Engineer: The target is a DNA polymerase beta-like N-terminal domain-containing protein from Candidatus Staskawiczbacteria bacterium: MLNKKIVKILYGIEELLKIKGVPFKPSAYHKAALSLENLEQDVSFIYEKDGLKGLEKISGVGKSIAKKIEEYMKKGRINYYEN

The starting antibody Fv, numbered sequentially along each chain, is: VH: QVQLVQSGAEVKKPGSSVKVSCKASGGTFGDGAISWVRQAPGQGLEWMGWIIPELRTTNYAQKFQGRVIITADESSNTAYMELNSLKSEDTAVYYCAKSQVDEDDPHDFSGVGWMAIWGQGTMVTVSS VL: DIVLTQTPLSLPVSLGDQASISCRSSQSLLLINGDNLLHWYLQKPGQSPKLLIYKASKRDSGVPDRFSGSGSGTDFTLKISRVEAEDLGVYFCSQDFNTEAITFGAGTKLELK

Predicted complex (target, then binder):
Amino acid sequence: MLNKKIVKILYGIEELLKIKGVPFKPSAYHKAALSLENLEQDVSFIYEKDGLKGLEKISGVGKSIAKKIEEYMKKGRINYYEN
Amino acid sequence: QVQLVQSGAEVKKPGSSVKVSCKASGGTFGDGAISWVRQAPGQGLEWMGWIIPELRTTNYAQKFQGRVIITADESSNTAYMELNSLKSEDTAVYYCAKSQVDEDDPHDFSGVGWMAIWGQGTMVTVSS
Amino acid sequence: DIVLTQTPLSLPVSLGDQASISCRSSQSLLLINGDNLLHWYLQKPGQSPKLLIYKASKRDSGVPDRFSGSGSGTDFTLKISRVEAEDLGVYFCSQDFNTEAITFGAGTKLELK
Repeated sequence: MLNKKIVKILYGIEELLKIKGVPFKPSAYHKAALSLENLEQDVSFIYEKDGLKGLEKISGVGKSIAKKIEEYMKKGRINYYEN
Repeated sequence: QVQLVQSGAEVKKPGSSVKVSCKASGGTFGDGAISWVRQAPGQGLEWMGWIIPELRTTNYAQKFQGRVIITADESSNTAYMELNSLKSEDTAVYYCAKSQVDEDDPHDFSGVGWMAIWGQGTMVTVSS
Repeated sequence: DIVLTQTPLSLPVSLGDQASISCRSSQSLLLINGDNLLHWYLQKPGQSPKLLIYKASKRDSGVPDRFSGSGSGTDFTLKISRVEAEDLGVYFCSQDFNTEAITFGAGTKLELK
């Protein structure tokens, strides 16, 4: 299920940001990951219907995280790195 | 073990179309990309495009934009590649390949990955 | 598009020789997470390509340890410590760093002298 793959990616980014010592952002990724874990709707369906605005309605998913979800769905990879 | 089984060889006239099938046997496609790669006689490998059915996303190599259509039917575990407006230079073996990602890497942000499983290939000959 | 340049294009060997194949990329294949998105395939005569090495250095399941991959960024090497008859064929490098334009090297034919 696509939601589980995105959840794994968000937790992975949280871990990388913690290792780098970045403040505040790790908790945002953690919250977004938890919200997606509990989501019964497929995130691709939300995106198809309402685009980025639809994704941003998910608790913990702001503009930045919504754009990363979009990147994954369009390119099959998130090339994210802090710094 | 999953195997990719492709449809049989085809002989086509210039200007026609071909549609090659790629069926997963012994399991499902699973997650990840299904790519199409071709090889003209005596030549190297040329990527044509991929589909990630779970993401409902396709990407095509620029060379084939407008001529290639890649689809998948998850209910039948079958992917398809259709190439239109065939020319003699389209004579090649056409492979489907299933991508795999590193399951043990917590920082694997990829859904495309490397092409771990390949079909047997389908020879398409275009001659007038 | 990312161009992969393989050298040599033909590599004549005797069985038991060490073999070394180079793949150079027109741009870095190193992701921010530390992965190098370069992969190696072997196509034996009359067969489909088969994966040997992924992420520059990781052997696929069942690939003998005489195969090793190394390199980072733009320069990559595949080495065979002792060539066996089953190793003959064409070796291709490939990148998926750009998932919208996957490319292959031209191939290196490993053949008997």

Analyst: All structures and binding effects here are inferred by computation, not observed.

Engineer: The first design changes G to L at heavy position 111, in CDR-H3. The glycine shares a backbone hydrogen bond with target G76. What happens?

Analyst: The substitution is predicted to boost binding, and this design becomes the parent. Leucine keeps the bond and lies against target Y72 and G76. Covering that surface probably outweighs the contacts lost by heavy E54 and L55.

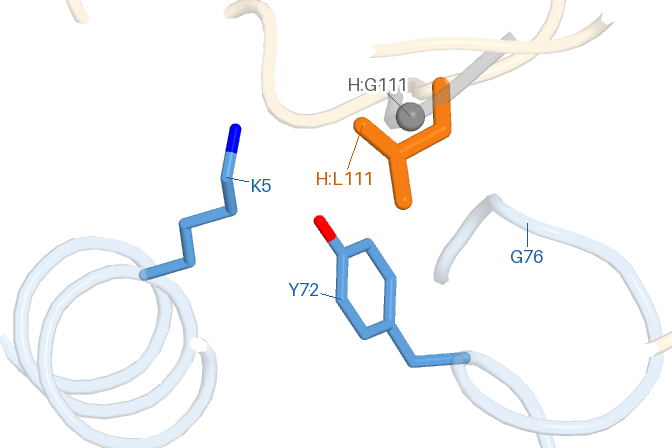
Heavy G to L at 111 beside target K5, Y72 and G76, with the old side chain gray, the new one orange and target residues blue. Here and below, any dashes link polar atoms that lie close in one sampled model; the text goes by what most predictions agree on, which may be fewer bonds.

Engineer: What about D to Y at light position 96, in CDR-L3? The aspartate holds target R77 through a salt bridge and a backbone hydrogen bond.

Analyst: That design is predicted to bind far more weakly, so the parent stays. No reliable bound arrangement emerges. A bulky, neutral ring may be unable to replace the arginine's charge partner.

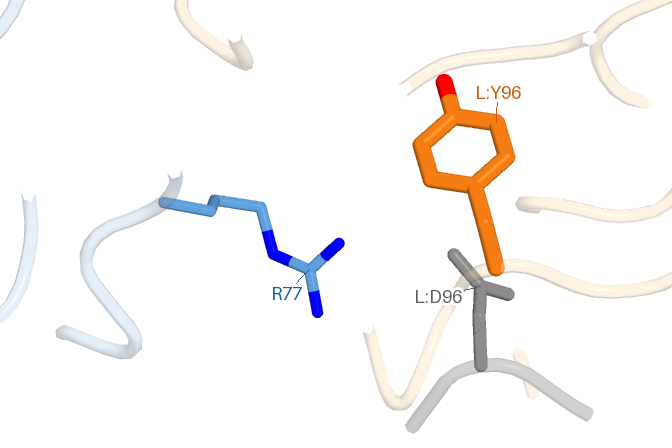
Light D to Y at 96 with target R77.

Engineer: And H to R at heavy position 107, in CDR-H3? In this parent the histidine has no stable contact with the target.

Analyst: Predicted binding is essentially unchanged, and the parent is kept. Arginine finds no lasting partner either, so its charge apparently adds little.

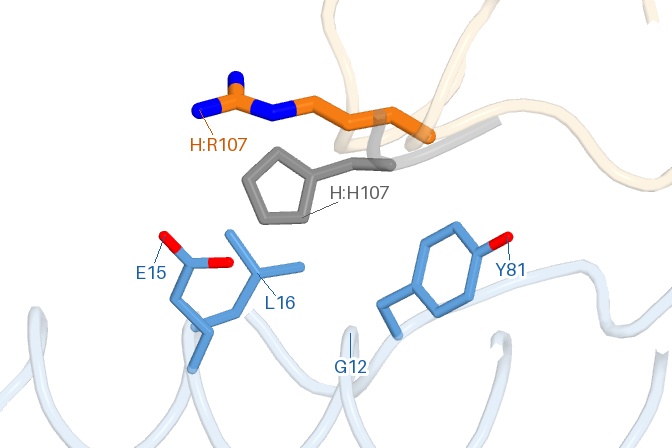
Heavy H to R at 107 near target G12, E15, L16 and Y81.

Engineer: Take S to W at heavy position 110, in the same loop. The serine touches target R77 and hydrogen-bonds to it.

Analyst: This is a poorer predicted binder and is set aside. Tryptophan still rests against R77 but loses the hydrogen bond, and it may be too large for the spot.

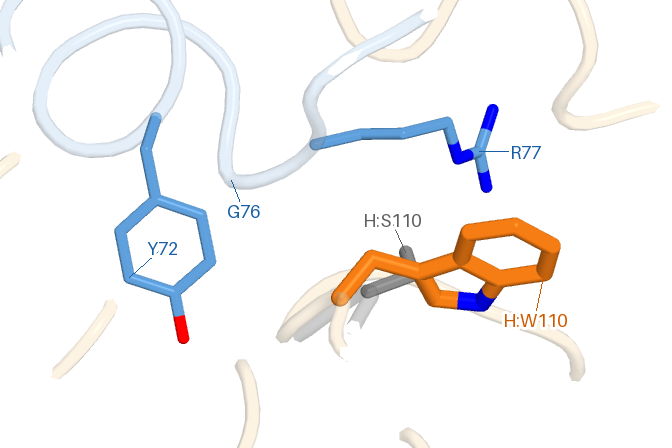
Heavy S to W at 110 with target Y72, G76 and R77.

Engineer: How about I to F at light position 32, in CDR-L1, where isoleucine touches target Y81?

Analyst: The design is predicted to bind more tightly and becomes the parent. Phenylalanine reaches target L16, L17, K20, Y81 and E82, while heavy H107 now meets target L16. The broad ring probably covers hydrophobic surface between the target's helix and terminal loop that isoleucine leaves exposed.

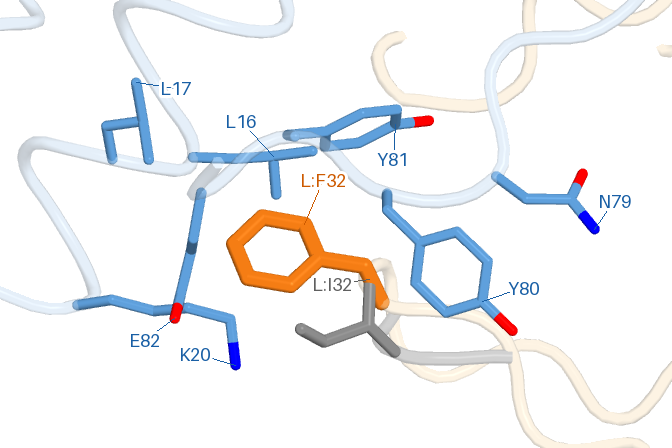
Light I to F at 32 among target L16, L17, K20, N79, Y80, Y81 and E82.

Engineer: What does D to E at light position 96 do? The aspartate still has its salt bridge and backbone bond to target R77.

Analyst: It is predicted to diminish binding and is dropped. The backbone bond survives, but the salt bridge goes, as do hydrogen bonds from heavy S110 and V112 to R77. Charge alone seems insufficient: an extra methylene probably misplaces the carboxylate.

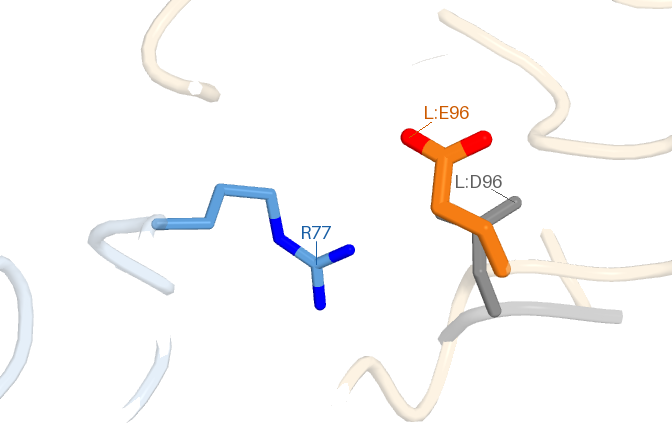
Light D to E at 96 with target R77.

Engineer: Now combine L to T at heavy 111, N to G at light 33 and F to Y at light 97. Heavy L111 covers target Y72 and G76, light N33 grazes target L16, and the light F97 backbone bonds to target R77 and N79.

Analyst: Together they make a far poorer predicted binder, so none is kept. Threonine hydrogen-bonds to Y72 and glycine still grazes L16, but tyrosine lacks the backbone bonds. Heavy S110 also loses its bond to R77. A looser hold on that target loop may be responsible, though no substitution is isolated.

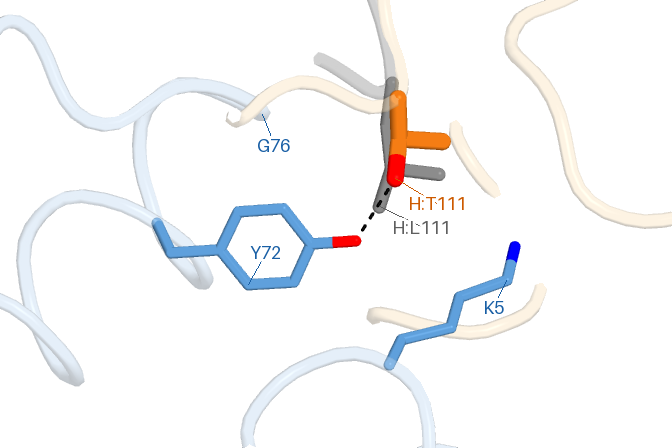
Heavy L to T at 111 near target K5, Y72 and G76.

Engineer: What of L to F at heavy position 55, in CDR-H2? The leucine sits against target L2 and M73.

Analyst: The design is predicted to bind more weakly, and leucine stays. Phenylalanine keeps those neighbors and adds target Y72, so the contacts do not explain the result.

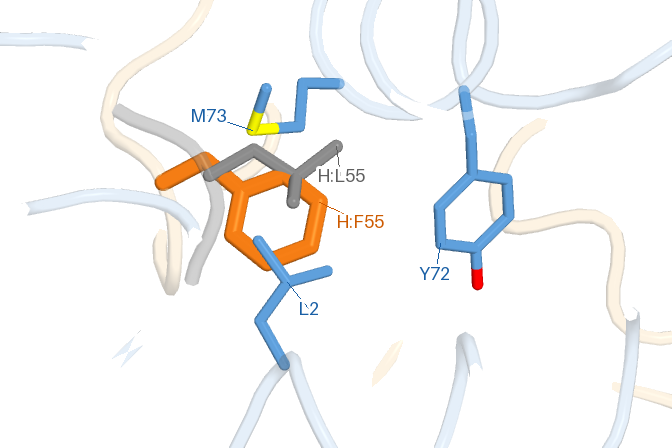
Heavy L to F at 55 with target L2, Y72 and M73.

Engineer: Consider H to F at heavy 107, W to P at heavy 114 and L to V at light 37. The histidine touches target L16, the tryptophan has no consistent target contact, and the leucine leans on target R77.

Analyst: This is a better predicted binder, and all three substitutions enter the parent. Phenylalanine spreads across target E15, L16 and I19, proline makes no regular contact, and valine only brushes R77. A nonpolar ring plausibly suits that helix face, but the credit belongs to the group.

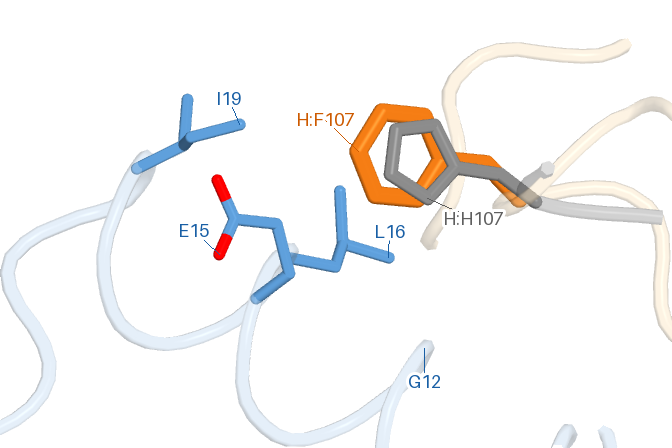
Heavy H to F at 107 beside target G12, E15, L16 and I19.

Engineer: What about N to D at heavy 59, F to Y at heavy 109 and L to M at light 31? The asparagine bonds to the target K74 backbone. The phenylalanine contacts target I9, G12, I13 and Y81, and the leucine meets target R77 and N79.

Analyst: The set is predicted to diminish binding and is not kept. Aspartate loses the bond, tyrosine shifts to target K8 and I9, and methionine preserves leucine's contacts. Aspartate cannot donate a hydrogen bond as asparagine can, and a hydroxyl may suit the nonpolar patch poorly. Either could contribute.

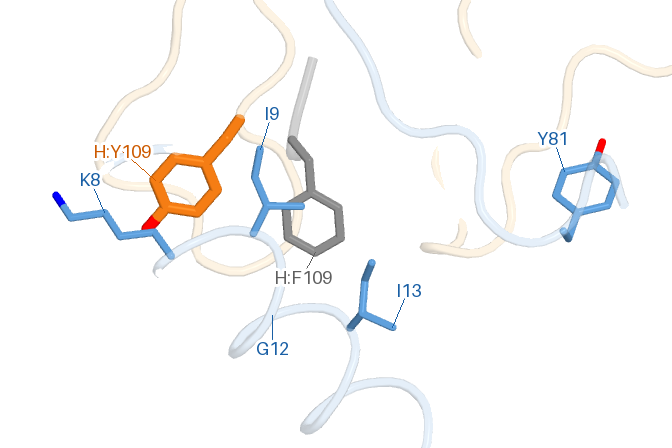
Heavy F to Y at 109 with target K8, I9, G12, I13 and Y81.

Engineer: And F to E at heavy position 107, where the ring lies on target E15, L16 and I19?

Analyst: That gives a poorer predicted binder, so phenylalanine remains. Glutamate hardly reaches L16 and leaves the others. It probably sacrifices hydrophobic cover while bringing a like charge near E15.

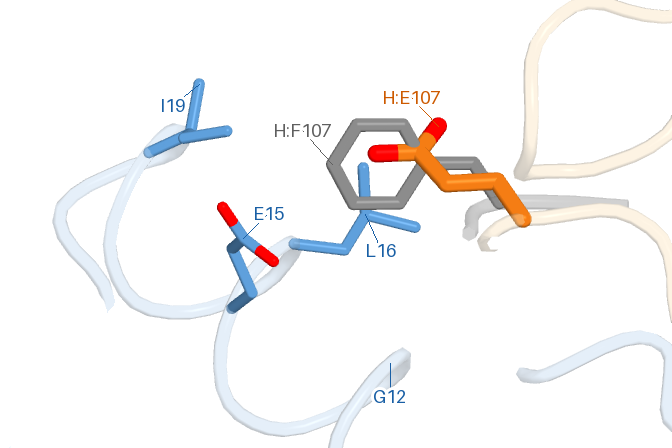
Heavy F to E at 107 near target G12, E15, L16 and I19.

Engineer: How does S to Q at heavy position 110 fare? The serine rests on target R77 and hydrogen-bonds to it.

Analyst: The design is predicted to bind more weakly and is dropped. Glutamine keeps both interactions, but heavy F107 slips off target E15 and I19. Taken with tryptophan, this suggests that larger side chains here disturb the loop's fit.

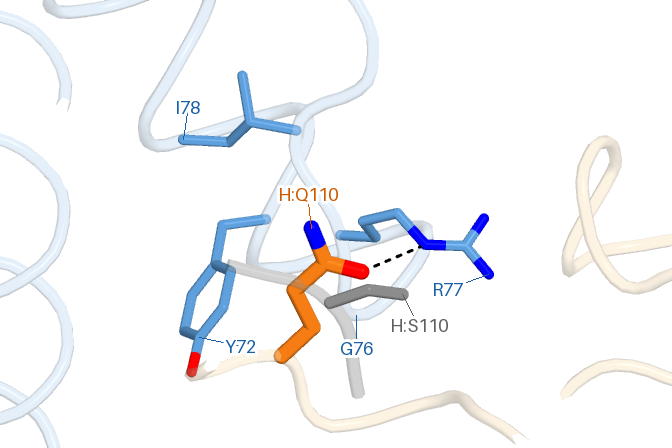
Heavy S to Q at 110 with target Y72, G76, R77 and I78.

Engineer: Take T to E at light position 99, in CDR-L3. The threonine bonds to the target K75 backbone and touches target R77.

Analyst: This is predicted to diminish binding sharply, and the parent stands. Glutamate touches K75 and forms a salt bridge with R77, but the bond to the backbone disappears, and light F32 leaves target Y81 and E82. The new charge pair apparently cannot replace a short, well-placed hydroxyl.

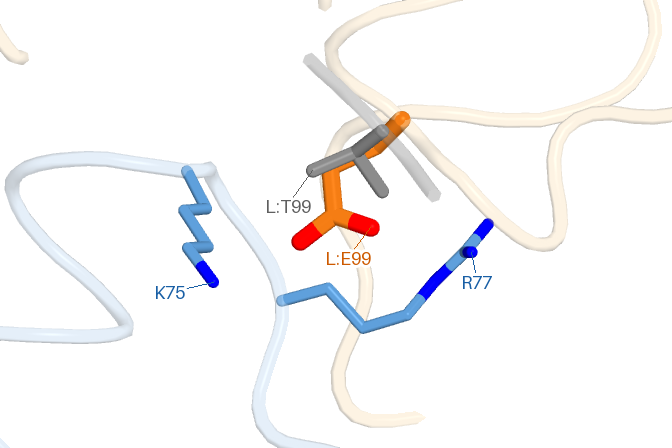
Light T to E at 99 with target K75 and R77.

Engineer: Now T to I at heavy 57, E to F at heavy 103 and L to Y at light 31. The threonine bonds to the target M73 backbone and touches target K74. The glutamate's backbone bonds to target K8, and the leucine contacts target R77 and N79.

Analyst: The result is a much poorer predicted binder and is discarded. The complex is too uncertain for new contacts to be read. Losing threonine's hydroxyl or adding bulky rings could matter, but these effects cannot be separated.

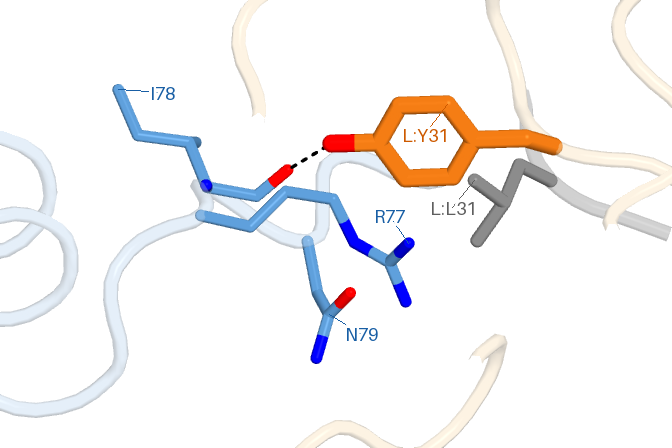
Light L to Y at 31 with target R77, I78 and N79.

Engineer: What about V to W at heavy position 112, in CDR-H3, whose backbone bonds to target R77?

Analyst: That design is predicted to bind much more weakly, so valine stays. Tryptophan loses the bond and only skims target K75, G76 and R77, while light F32 loses target Y81 and E82. Its bulk probably displaces the target loop.

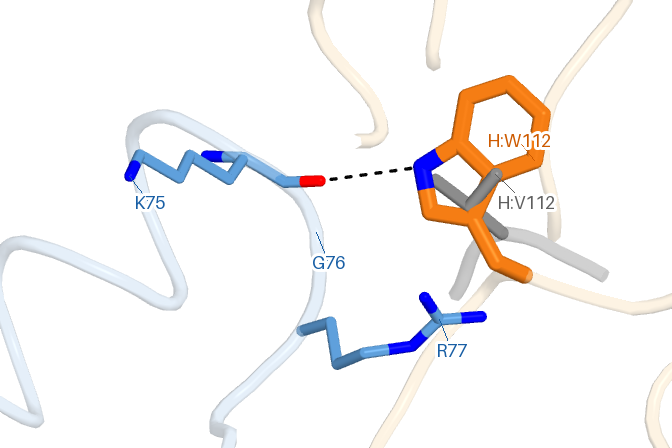
Heavy V to W at 112 near target K75, G76 and R77.

Engineer: Consider L to I at heavy 111, L to F at light 31 and F to N at light 32. Heavy L111 covers target Y72 and G76, light L31 meets target R77 and N79, and light F32 spans target L16, L17, K20, Y81 and E82.

Analyst: These are predicted to diminish binding greatly, and none carries forward. The first two keep their contacts, while asparagine retreats to target Y80 and Y81. Losing the ring's cover of the helix is a plausible cause, though not an isolated one.

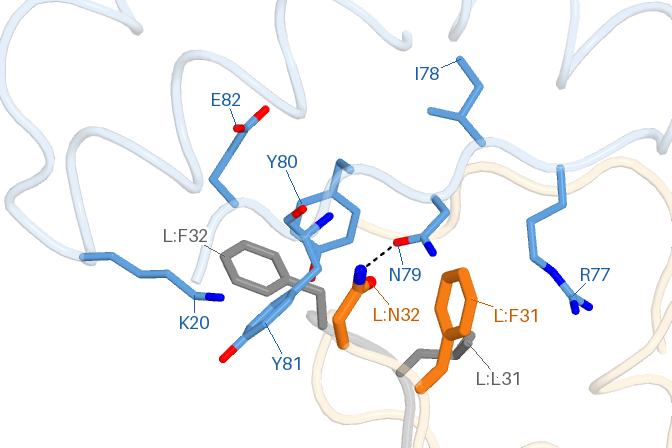
Light F to N at 32 and L to F at 31 with target K20, R77 and I78 through E82.

Engineer: And E to L at heavy 54, L to K at heavy 55 and S to F at heavy 110? The glutamate grazes target K5, the leucine contacts target L2, Y72 and M73, and the serine bonds to target R77.

Analyst: This is a far poorer predicted binder, leaving the parent in place. It has no dependable modelled placement. Charge on a hydrophobic patch and bulk at heavy 110 are both possible causes.

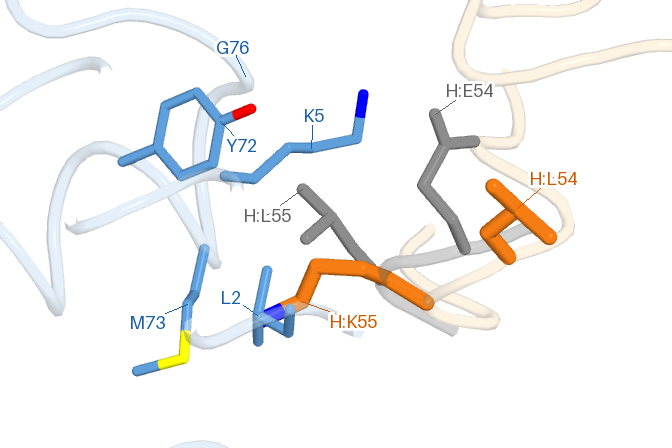
Heavy L to K at 55 and E to L at 54, overlaid on the parent's structure, with target L2, K5, Y72, M73 and G76.

Engineer: Which design is best overall?

Analyst: The one with heavy G to L at 111, H to F at 107 and W to P at 114, plus light I to F at 32 and L to V at 37. It is predicted to bind far more tightly than the start, with a confidently modelled interface: VH: QVQLVQSGAEVKKPGSSVKVSCKASGGTFGDGAISWVRQAPGQGLEWMGWIIPELRTTNYAQKFQGRVIITADESSNTAYMELNSLKSEDTAVYYCAKSQVDEDDPFDFSLVGPMAIWGQGTMVTVSS VL: DIVLTQTPLSLPVSLGDQASISCRSSQSLLLFNGDNVLHWYLQKPGQSPKLLIYKASKRDSGVPDRFSGSGSGTDFTLKISRVEAEDLGVYFCSQDFNTEAITFGAGTKLELK

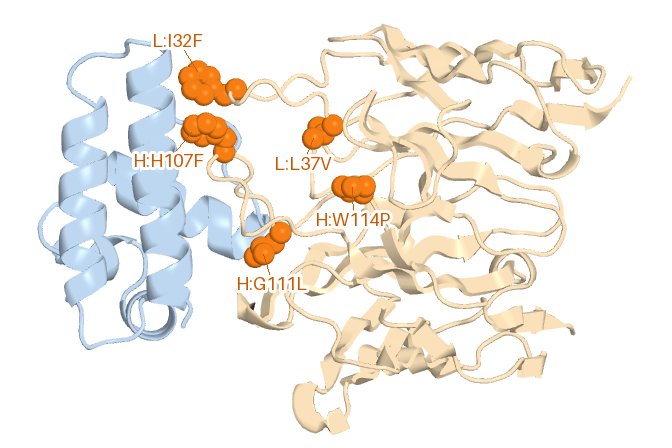
The final complex, with the target pale blue, the binder pale orange and side chains that differ from the start as orange spheres.

Engineer: What does this target want from a binder?

Analyst: The predictions favor hydrophobic cover around a precise polar center. Phenylalanines at light 32 and heavy 107 and 109 cover the target helix from I9 to K20. Leucines at heavy 55 and 111 flank target Y72.

Around target R77, they favor short side chains: aspartate at light 96 for the salt bridge, serine at heavy 110 and threonine at light 99 for hydrogen bonds, and compact valine at heavy 112. Heavy T57 and N59 add bonds to the target backbone at M73 and K74.

They disfavor longer or bulkier residues at those R77 positions, even with complementary charge, as well as an acid at heavy 107 or a phenylalanine at heavy 55.